# Side-chain swaps in a minibinder against a Priunavirus β-sandwich protein

The target is an LtfC/p132/Gp6 beta-sandwich domain-containing protein from Priunavirus, possibly a single domain of it: MIENRVLDLSVDSKIAFAYVLKFQDVSVDPQGNTTTTDIDITGATFKSSIKDSLDDDGRLITDIDIRVATPNAGIATMTITKDKVDILEKAAVKDREKYNPRIRFVGYYDVIMTMPNKTPIRILEGKVYINDGVTG

The starting design is a 93-residue minibinder: GPIRVKSAILTLYKDGSWTARLVFTNGTVETGDGPPDSYKQLDNNYTFEYEDDDDDYLVTLLYEPNRNEVYALFVNEDTGDISESKSFKAKKQ

Folding the sequences together gives this model.
């Protein structure tokens, strides 16, 4: 069973962002032993947006590209291209994080996954931050 | 035929440095390394920048410790093109 997970994203300014998703079933027998089995995600589709607010009136900043890569192994890729990272940089709040002034909050994202003939489920959600660098 | 990664040894160090040795199907050997704090970790994902003679890449590795296998994703920073190297054996130090 695929469950929703909170995962905050830290995106470096001026470069792309990528994260490889792995879909696995974990089972535990009565002795406490775990077994991990890849989930076949053939035919899965994904939708992911970054918005400035969790409210219904949140404005879209950009989207996240999510593609099935190795479906029988449960592997998908999550990418934000350099051009979209530029959009995040412009949308980021001006106030800097107290303990790390290179970090600025951008917004919230989620990932909705739809398996063939299944209802959509949310599998990821979190906050998006930009890390400002001095080197280009 | 196409040239592929035949085998690889990837070493990730606690100080954030890394080394890699790749053997290709044509017998070519490529090596790479990064200084301290040059890779970032998020769960079983390890991400670093790599530059060849032509282009800059963002390299993202999914390490599966139970299998000692790595899935590698390459994002060409200059073109936006995405490519992958499916599952090869790797070690984490």

The site lies mostly on the target's strands, where L7, F17, A18, Y19, V20, I75, T77 and T79 offer a largely nonpolar surface, adjoined by loop residues I15 and A16. The binder meets it with strands 4 to 7 and nearby loops. Binder K40, D43, E64 and R67 form salt bridges with target D12, R5, K22 and D38, respectively.

All structures and effects on binding here are a model's predictions, not measurements. Each design is compared with the reference, the best design so far, which is initially the starting sequence.

## Design 1: N45F/E64Q/K86Q

Does N45F/E64Q/K86Q make the binder hold the target better?

Result: No, it is predicted to bind worse.

On binder strand 4, F45 still rests against target Y19 and V20, but a phenyl ring cannot make N45's hydrogen bond to the V20 backbone. Neutral Q64 gives up the salt bridge to target K22, and loop position 86 loses a marginal contact. The pose shifts, and binder D43 lets go of target R5 and Y19. The lost polar anchors may explain the decline, though no swap is isolated.

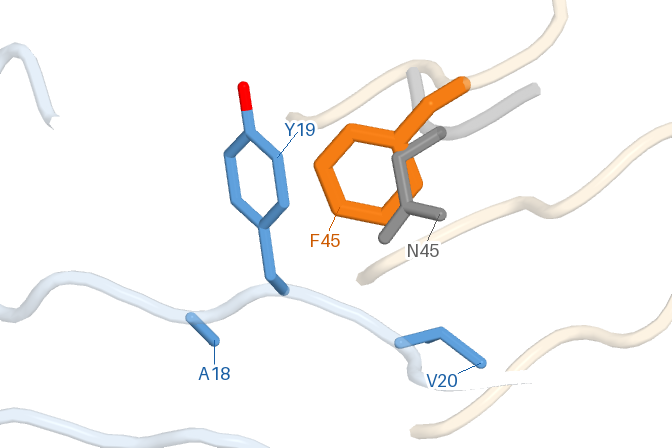
N45F beside target A18, Y19 and V20, with the old side chain gray, the new one orange and the target's residues blue. Here and below, any dashes link polar atoms that lie close in one sampled model; the discussion ignores those that don't recur across predictions.

## Design 2: F74L/V75F

How does F74L/V75F rate as a change to binding?

Result: Most likely beneficial, by prediction. This design becomes the reference.

Both positions are on binder strand 6. Position 74 makes no lasting target contact with either side chain. V75 only grazes the target, whereas the larger F75 lies against A16, A18, T79, I80 and T81. Filling that space plausibly helps, although F74L could contribute indirectly. Binder Y39 and E84 also reach target D12 and A69, while K40 loses its salt bridge.

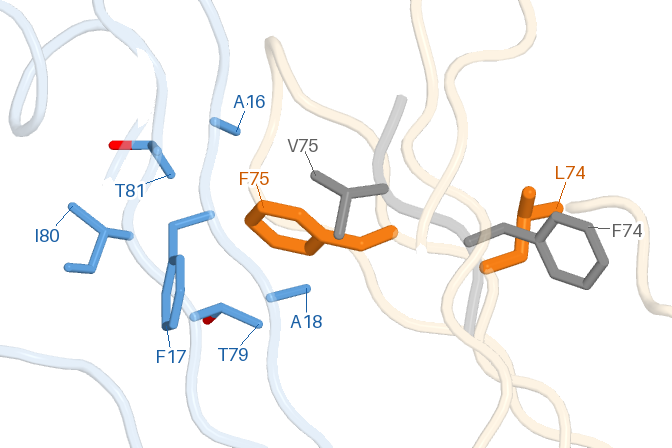
V75F and F74L with target A16, F17, A18, T79, I80 and T81.

## Design 3: L62E/E77D

Where does L62E/E77D land relative to the reference?

Result: Far below it in predicted binding.

On binder strand 5, E62 keeps L62's neighbors, target V20 and K22, but sets a charge against a nonpolar valine, which is probably costly. Loop residue D77, one carbon shorter than glutamate, loses the hydrogen bond to the target A16 backbone, though it still bonds to the K82 backbone. Binder E64's salt bridge also goes. Either swap could be responsible.

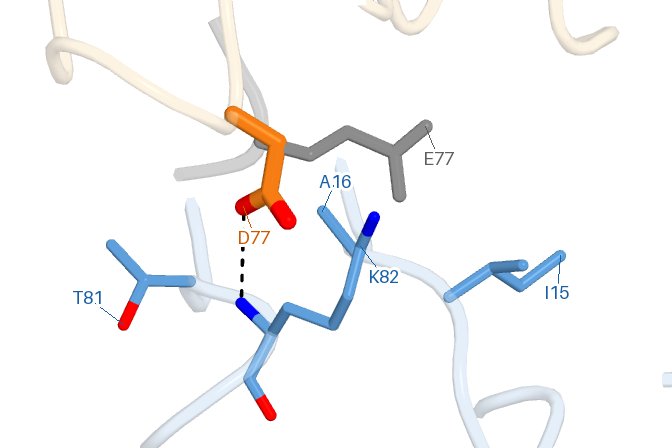
E77D near target I15, A16, T81 and K82.

## Design 4: L42I/L62I/E77L

Is L42I/L62I/E77L a better, worse or equivalent binder?

Result: A far worse binder, as modelled.

The model cannot place this design on the target with confidence, so only the old contacts offer clues. Binder loop residue L42 nestles against target L7, F17 and Y19, and L62 covers V20 and K22. Isoleucine branches closer to the backbone and may fit these spots poorly. Leucine at 77 cannot supply glutamate's side-chain hydrogen bond.

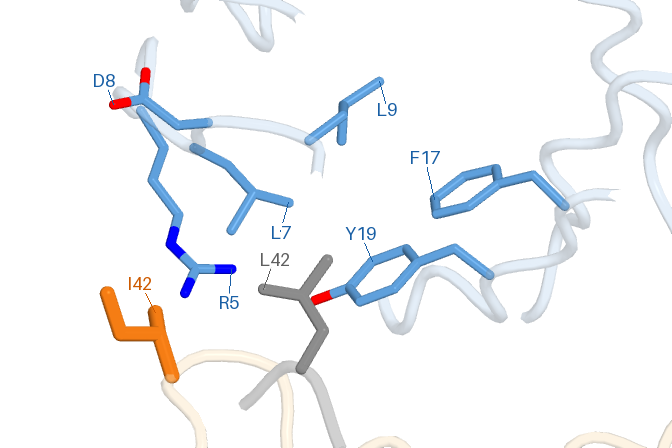
L42I, laid onto the reference pose, among target R5, L7, D8, L9, F17 and Y19.

## Design 5: N45Q

Is binding better after N45Q, or not?

Result: It is predicted to be worse.

Binder Q45 preserves both the packing on target Y19 and V20 and the hydrogen bond to the V20 backbone. Farther away, however, binder F75 loses touch with target A18 and T81. The longer amide may hold its bond at the expense of fit elsewhere, so a hydrogen bond alone does not appear sufficient here.

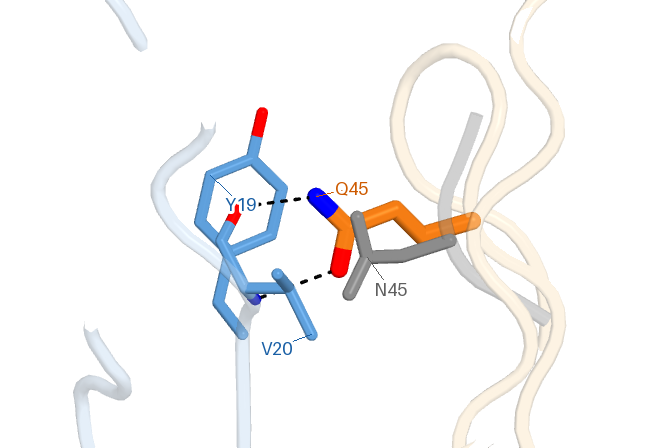
N45Q against target Y19 and V20.

## Design 6: Y39V/T60L/L73V

Does Y39V/T60L/L73V lose affinity for the target?

Result: Yes, predicted affinity falls.

Some contacts expand: binder loop residue V39 adds target S10 and N131 to D12, and L60 on strand 5 adds A18 to V20. But the shorter V73 on strand 6 no longer reaches target T77. Binder Y71 also leaves target V20, and F75 leaves A16 and A18. The gains apparently fail to offset the looser packing along strand 6.

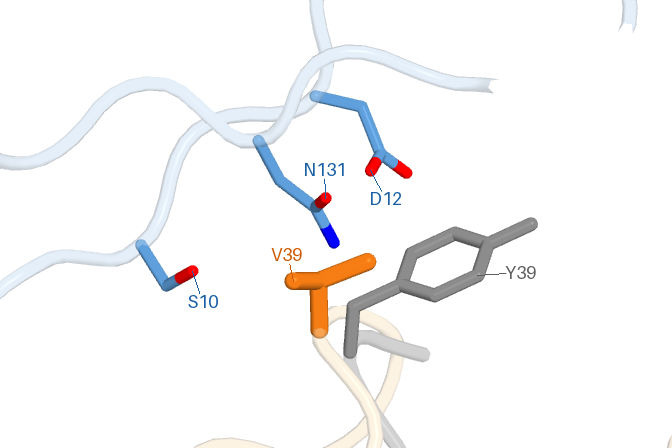
Y39V with target S10, D12 and N131.

## Design 7: Q41L

Does Q41L improve binding?

Result: No, it is predicted to bind far worse.

Neither glutamine nor leucine at this binder loop position keeps contact with the target, so direct contacts do not explain the drop. Its neighbors do change: Y39 loses target D12, and L42 loses L7 and Y19. Perhaps the greasy side chain favors a different loop shape.

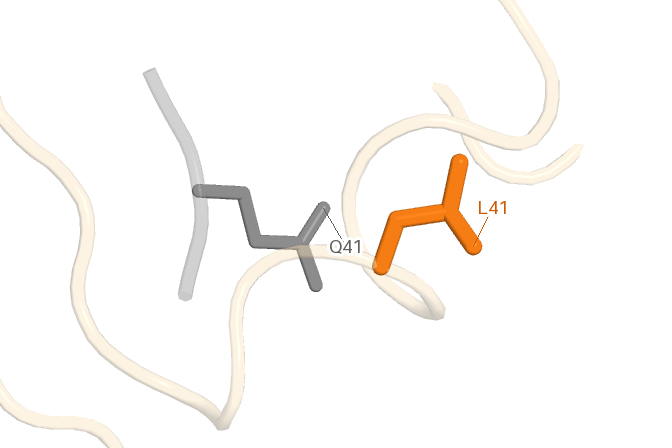
Q41L, with the old binder laid onto the new pose and no target residue close enough to draw.

## Design 8: E49Q

How does E49Q rate as a modification?

Result: Most likely neutral for predicted binding. The reference is unchanged.

On binder strand 4, glutamate and glutamine both lean on target I15. They have nearly the same shape, and isoleucine offers no partner for a charge, which probably explains the tolerance.

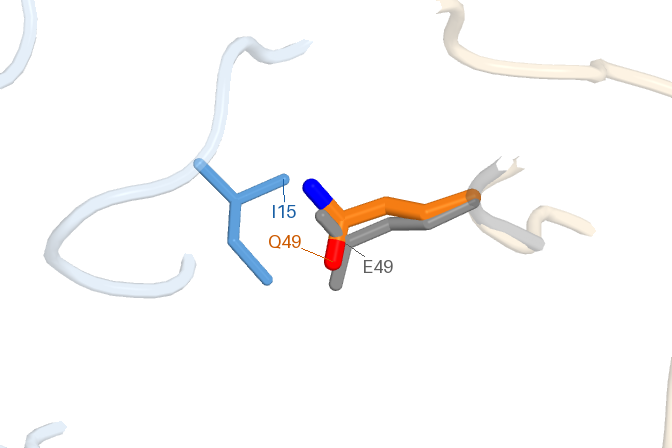
E49Q next to target I15.

## Design 9: N45Q/R67K

Where does N45Q/R67K stand against the reference?

Result: Below it in predicted binding.

Binder Q45 again retains asparagine's contacts. Loop residue K67, like arginine, pairs with target D38 while sitting near the like charge of K22. Binder Y71 loses target V20. Since N45Q is unfavorable alone, the decline cannot be pinned on lysine.

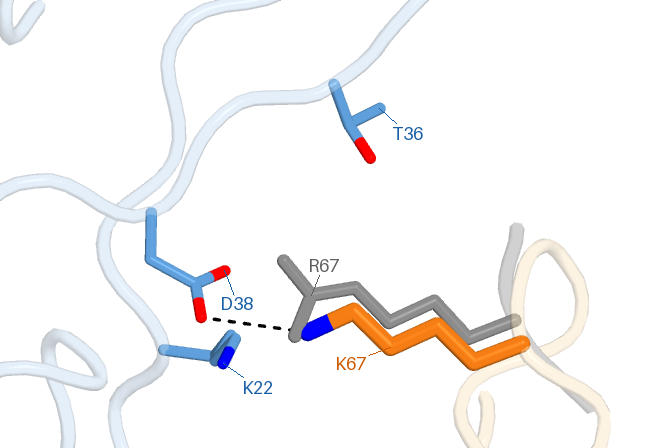
R67K near target K22, T36 and D38.

## Design 10: L73I/E84P

Is L73I/E84P better, worse or equivalent?

Result: A worse binder, according to the prediction.

Like valine before it, binder I73 keeps target V20 but misses T77, suggesting that leucine's shape matters. On strand 7, P84 gives up the contact with target A69, and proline, lacking a backbone NH, may disturb the strand. Binder E77 gains a salt bridge to target K82, while E64 loses its own to K22.

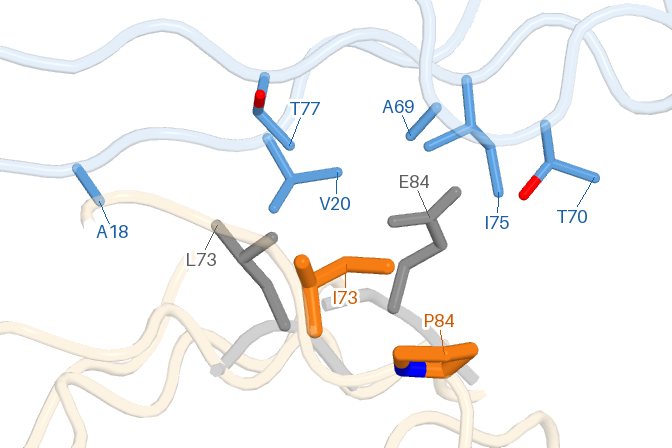
L73I and E84P with target A18, V20, A69, T70, I75 and T77.

## Design 11: T60A

Is binding better after T60A?

Result: No, computed binding is weaker.

Binder T60 sits against target V20, whereas alanine only brushes A18 and V20. Trimming the side chain probably leaves a gap and also removes a residue well suited to a β-strand.

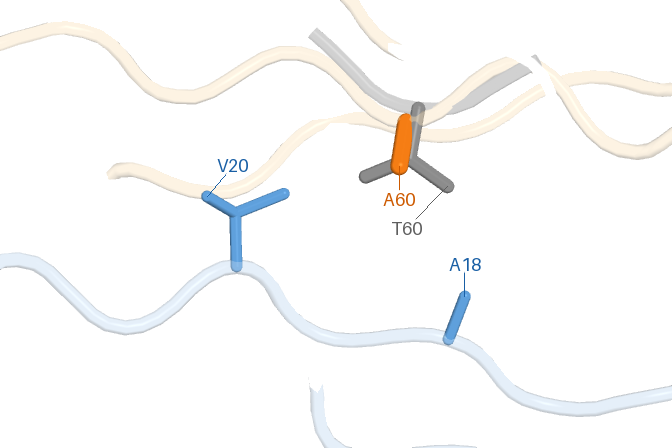
T60A opposite target A18 and V20.

## Design 12: E84L

Does E84L cost the binder affinity?

Result: No, it gains predicted affinity and becomes the reference, keeping F74L/V75F.

Binder E84 touches only target A69, while L84 covers both A69 and I75. Leucine likely suits this nonpolar patch better than a carboxylate does. The gain comes even though binder Y71 leaves target V20 and E64 trades its K22 salt bridge for packing on Q24, so that bridge appears dispensable.

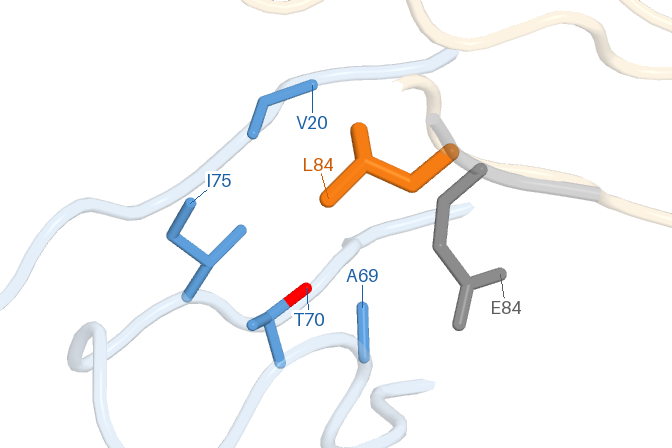
E84L with target V20, A69, T70 and I75.

## Design 13: T47H/N66V/I82H

Does T47H/N66V/I82H strengthen binding?

Result: No, predicted binding is far weaker.

Binder position 47, on strand 4, still only skims target A18. Loop residue V66 adds target T34 to T36. On strand 7, H82 keeps I82's packing on target T77, hydrogen-bonds to it and reaches the target's R67. Meanwhile, binder L62 and E64 come away from target K22, and Y39 from D12. The new contacts may come at the price of the overall fit, but the responsible swap is unclear.

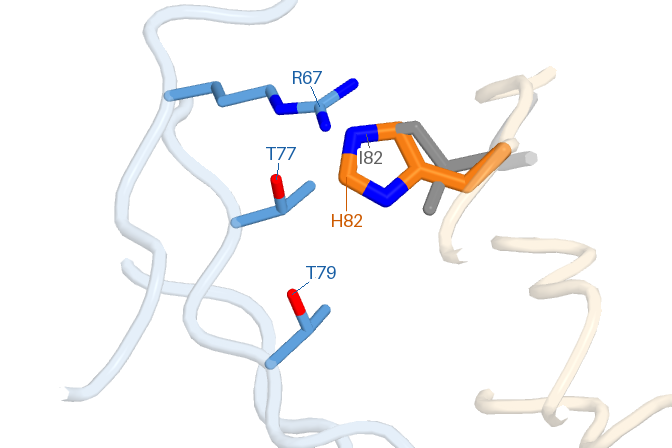
I82H beside target R67, T77 and T79.

## Design 14: V29T/F75L/I82A

How does V29T/F75L/I82A rate for binding?

Result: Most likely beneficial in the model. It becomes the reference, retaining F74L and E84L.

Binder position 29, on strand 3, makes no stable target contact before or after. L75 keeps target T79 but gives up A16, and A82 no longer reaches T77. Binder E77 gains a backbone-to-backbone hydrogen bond with target K82. Smaller side chains might let this edge settle, but that bond also appears in design 13, so the contacts do not fully explain the gain.

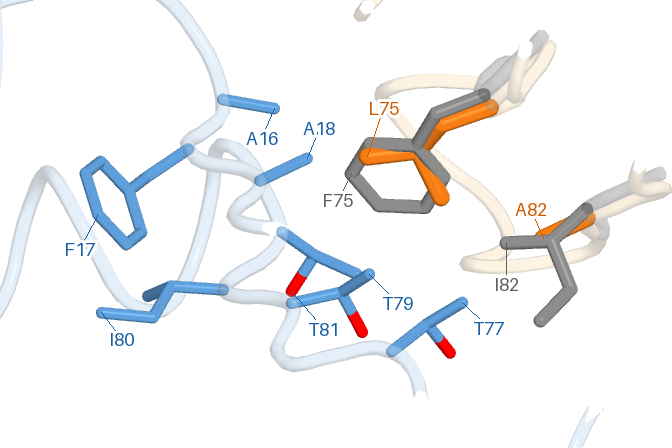
F75L and I82A with target A16, F17, A18, T77, T79, I80 and T81.

## Design 15: T47M/N66Q/L73G

Where does T47M/N66Q/L73G fall relative to the reference?

Result: Far below it in predicted binding.

Binder M47 makes only glancing contact with target I15, A16 and A18, and Q66 loosens N66's hold on T36. G73 has no side chain to cover target V20 and T77, and glycine tends to destabilize strands. This is the likeliest cause, though it is not tested alone.

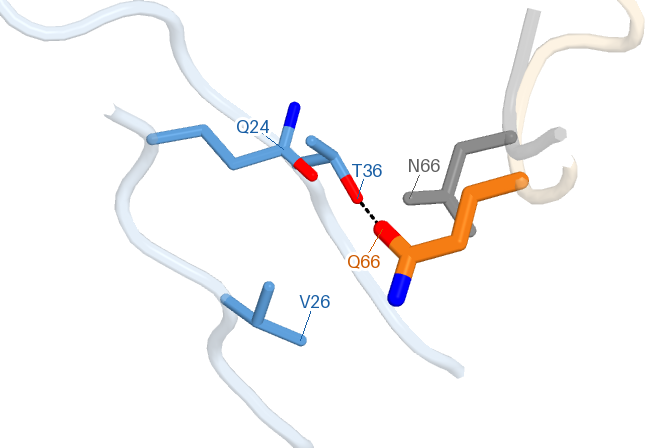
N66Q near target Q24, V26 and T36.

## Design 16: T60P/G80A/S83D

Is T60P/G80A/S83D a better, worse or equivalent binder?

Result: Far worse, as predicted.

Binder P60 touches target V20 as well as A18, but proline probably disrupts the backbone hydrogen bonding of strand 5. On strand 7, A80 reaches target T79, where glycine only skirts T81, and position 83 stays out of contact. Despite gains elsewhere, including a salt bridge from K40 to target D12, binder Y39, E49 and D56 lose target D12, I15 and K82, respectively.

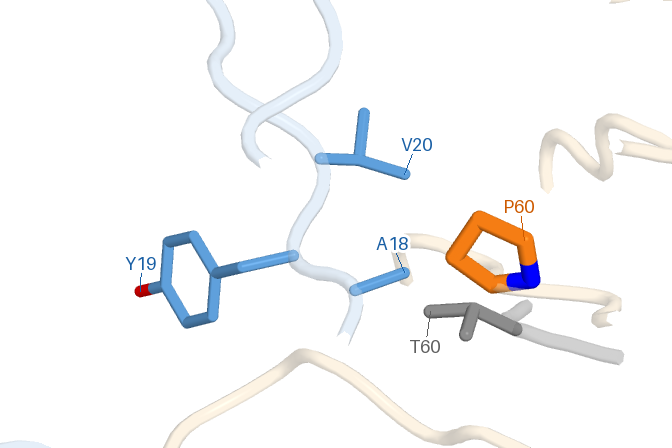
T60P opposite target A18, Y19 and V20.

## The best design

Design 14 is the best overall, combining V29T, F74L, V75L, I82A and E84L. Its interface is modelled with confidence, and its predicted binding is far better than that of the start.

Final sequence: GPIRVKSAILTLYKDGSWTARLVFTNGTTETGDGPPDSYKQLDNNYTFEYEDDDDDYLVTLLYEPNRNEVYALLLNEDTGDASLSKSFKAKKQ

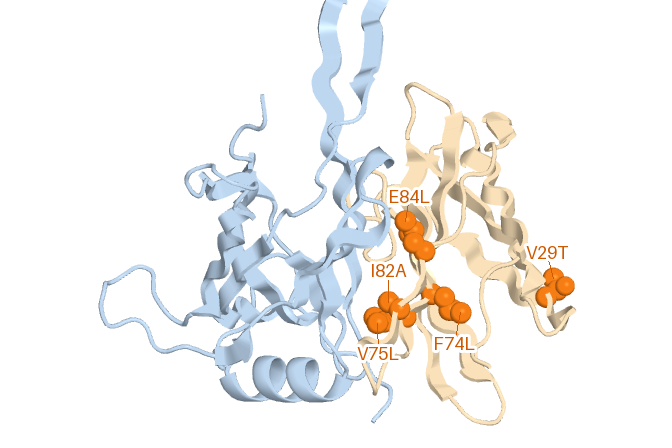
The whole final complex, with the target pale blue, the binder pale orange and side chains that differ from the start as orange spheres.

## What this target wants

The predictions favor well-fitted nonpolar side chains across the target's strands: binder L42 on target L7, F17 and Y19, L62 on V20 and K22, L73 on V20 and T77, and L84 on A69 and I75. L84 has the most direct support, from a single swap. Position 75 takes leucine or phenylalanine against target T79, position 60 prefers threonine to alanine, and position 82 can be small.

Around this core, they favor polar side chains of the right length: binder N45 for the target V20 backbone and E77 for the A16 backbone. The best design also pairs binder D43, D56 and R67 with target R5, K82 and D38, although these bridges are not tested separately. Position 49 accepts glutamate or glutamine.

The predictions argue against leucine at binder position 41, even without a target contact there, and against lengthening N45. With less certainty, because the swaps come in groups, they disfavor a charge at 62, valine, isoleucine or glycine at 73, and proline in the binding strands.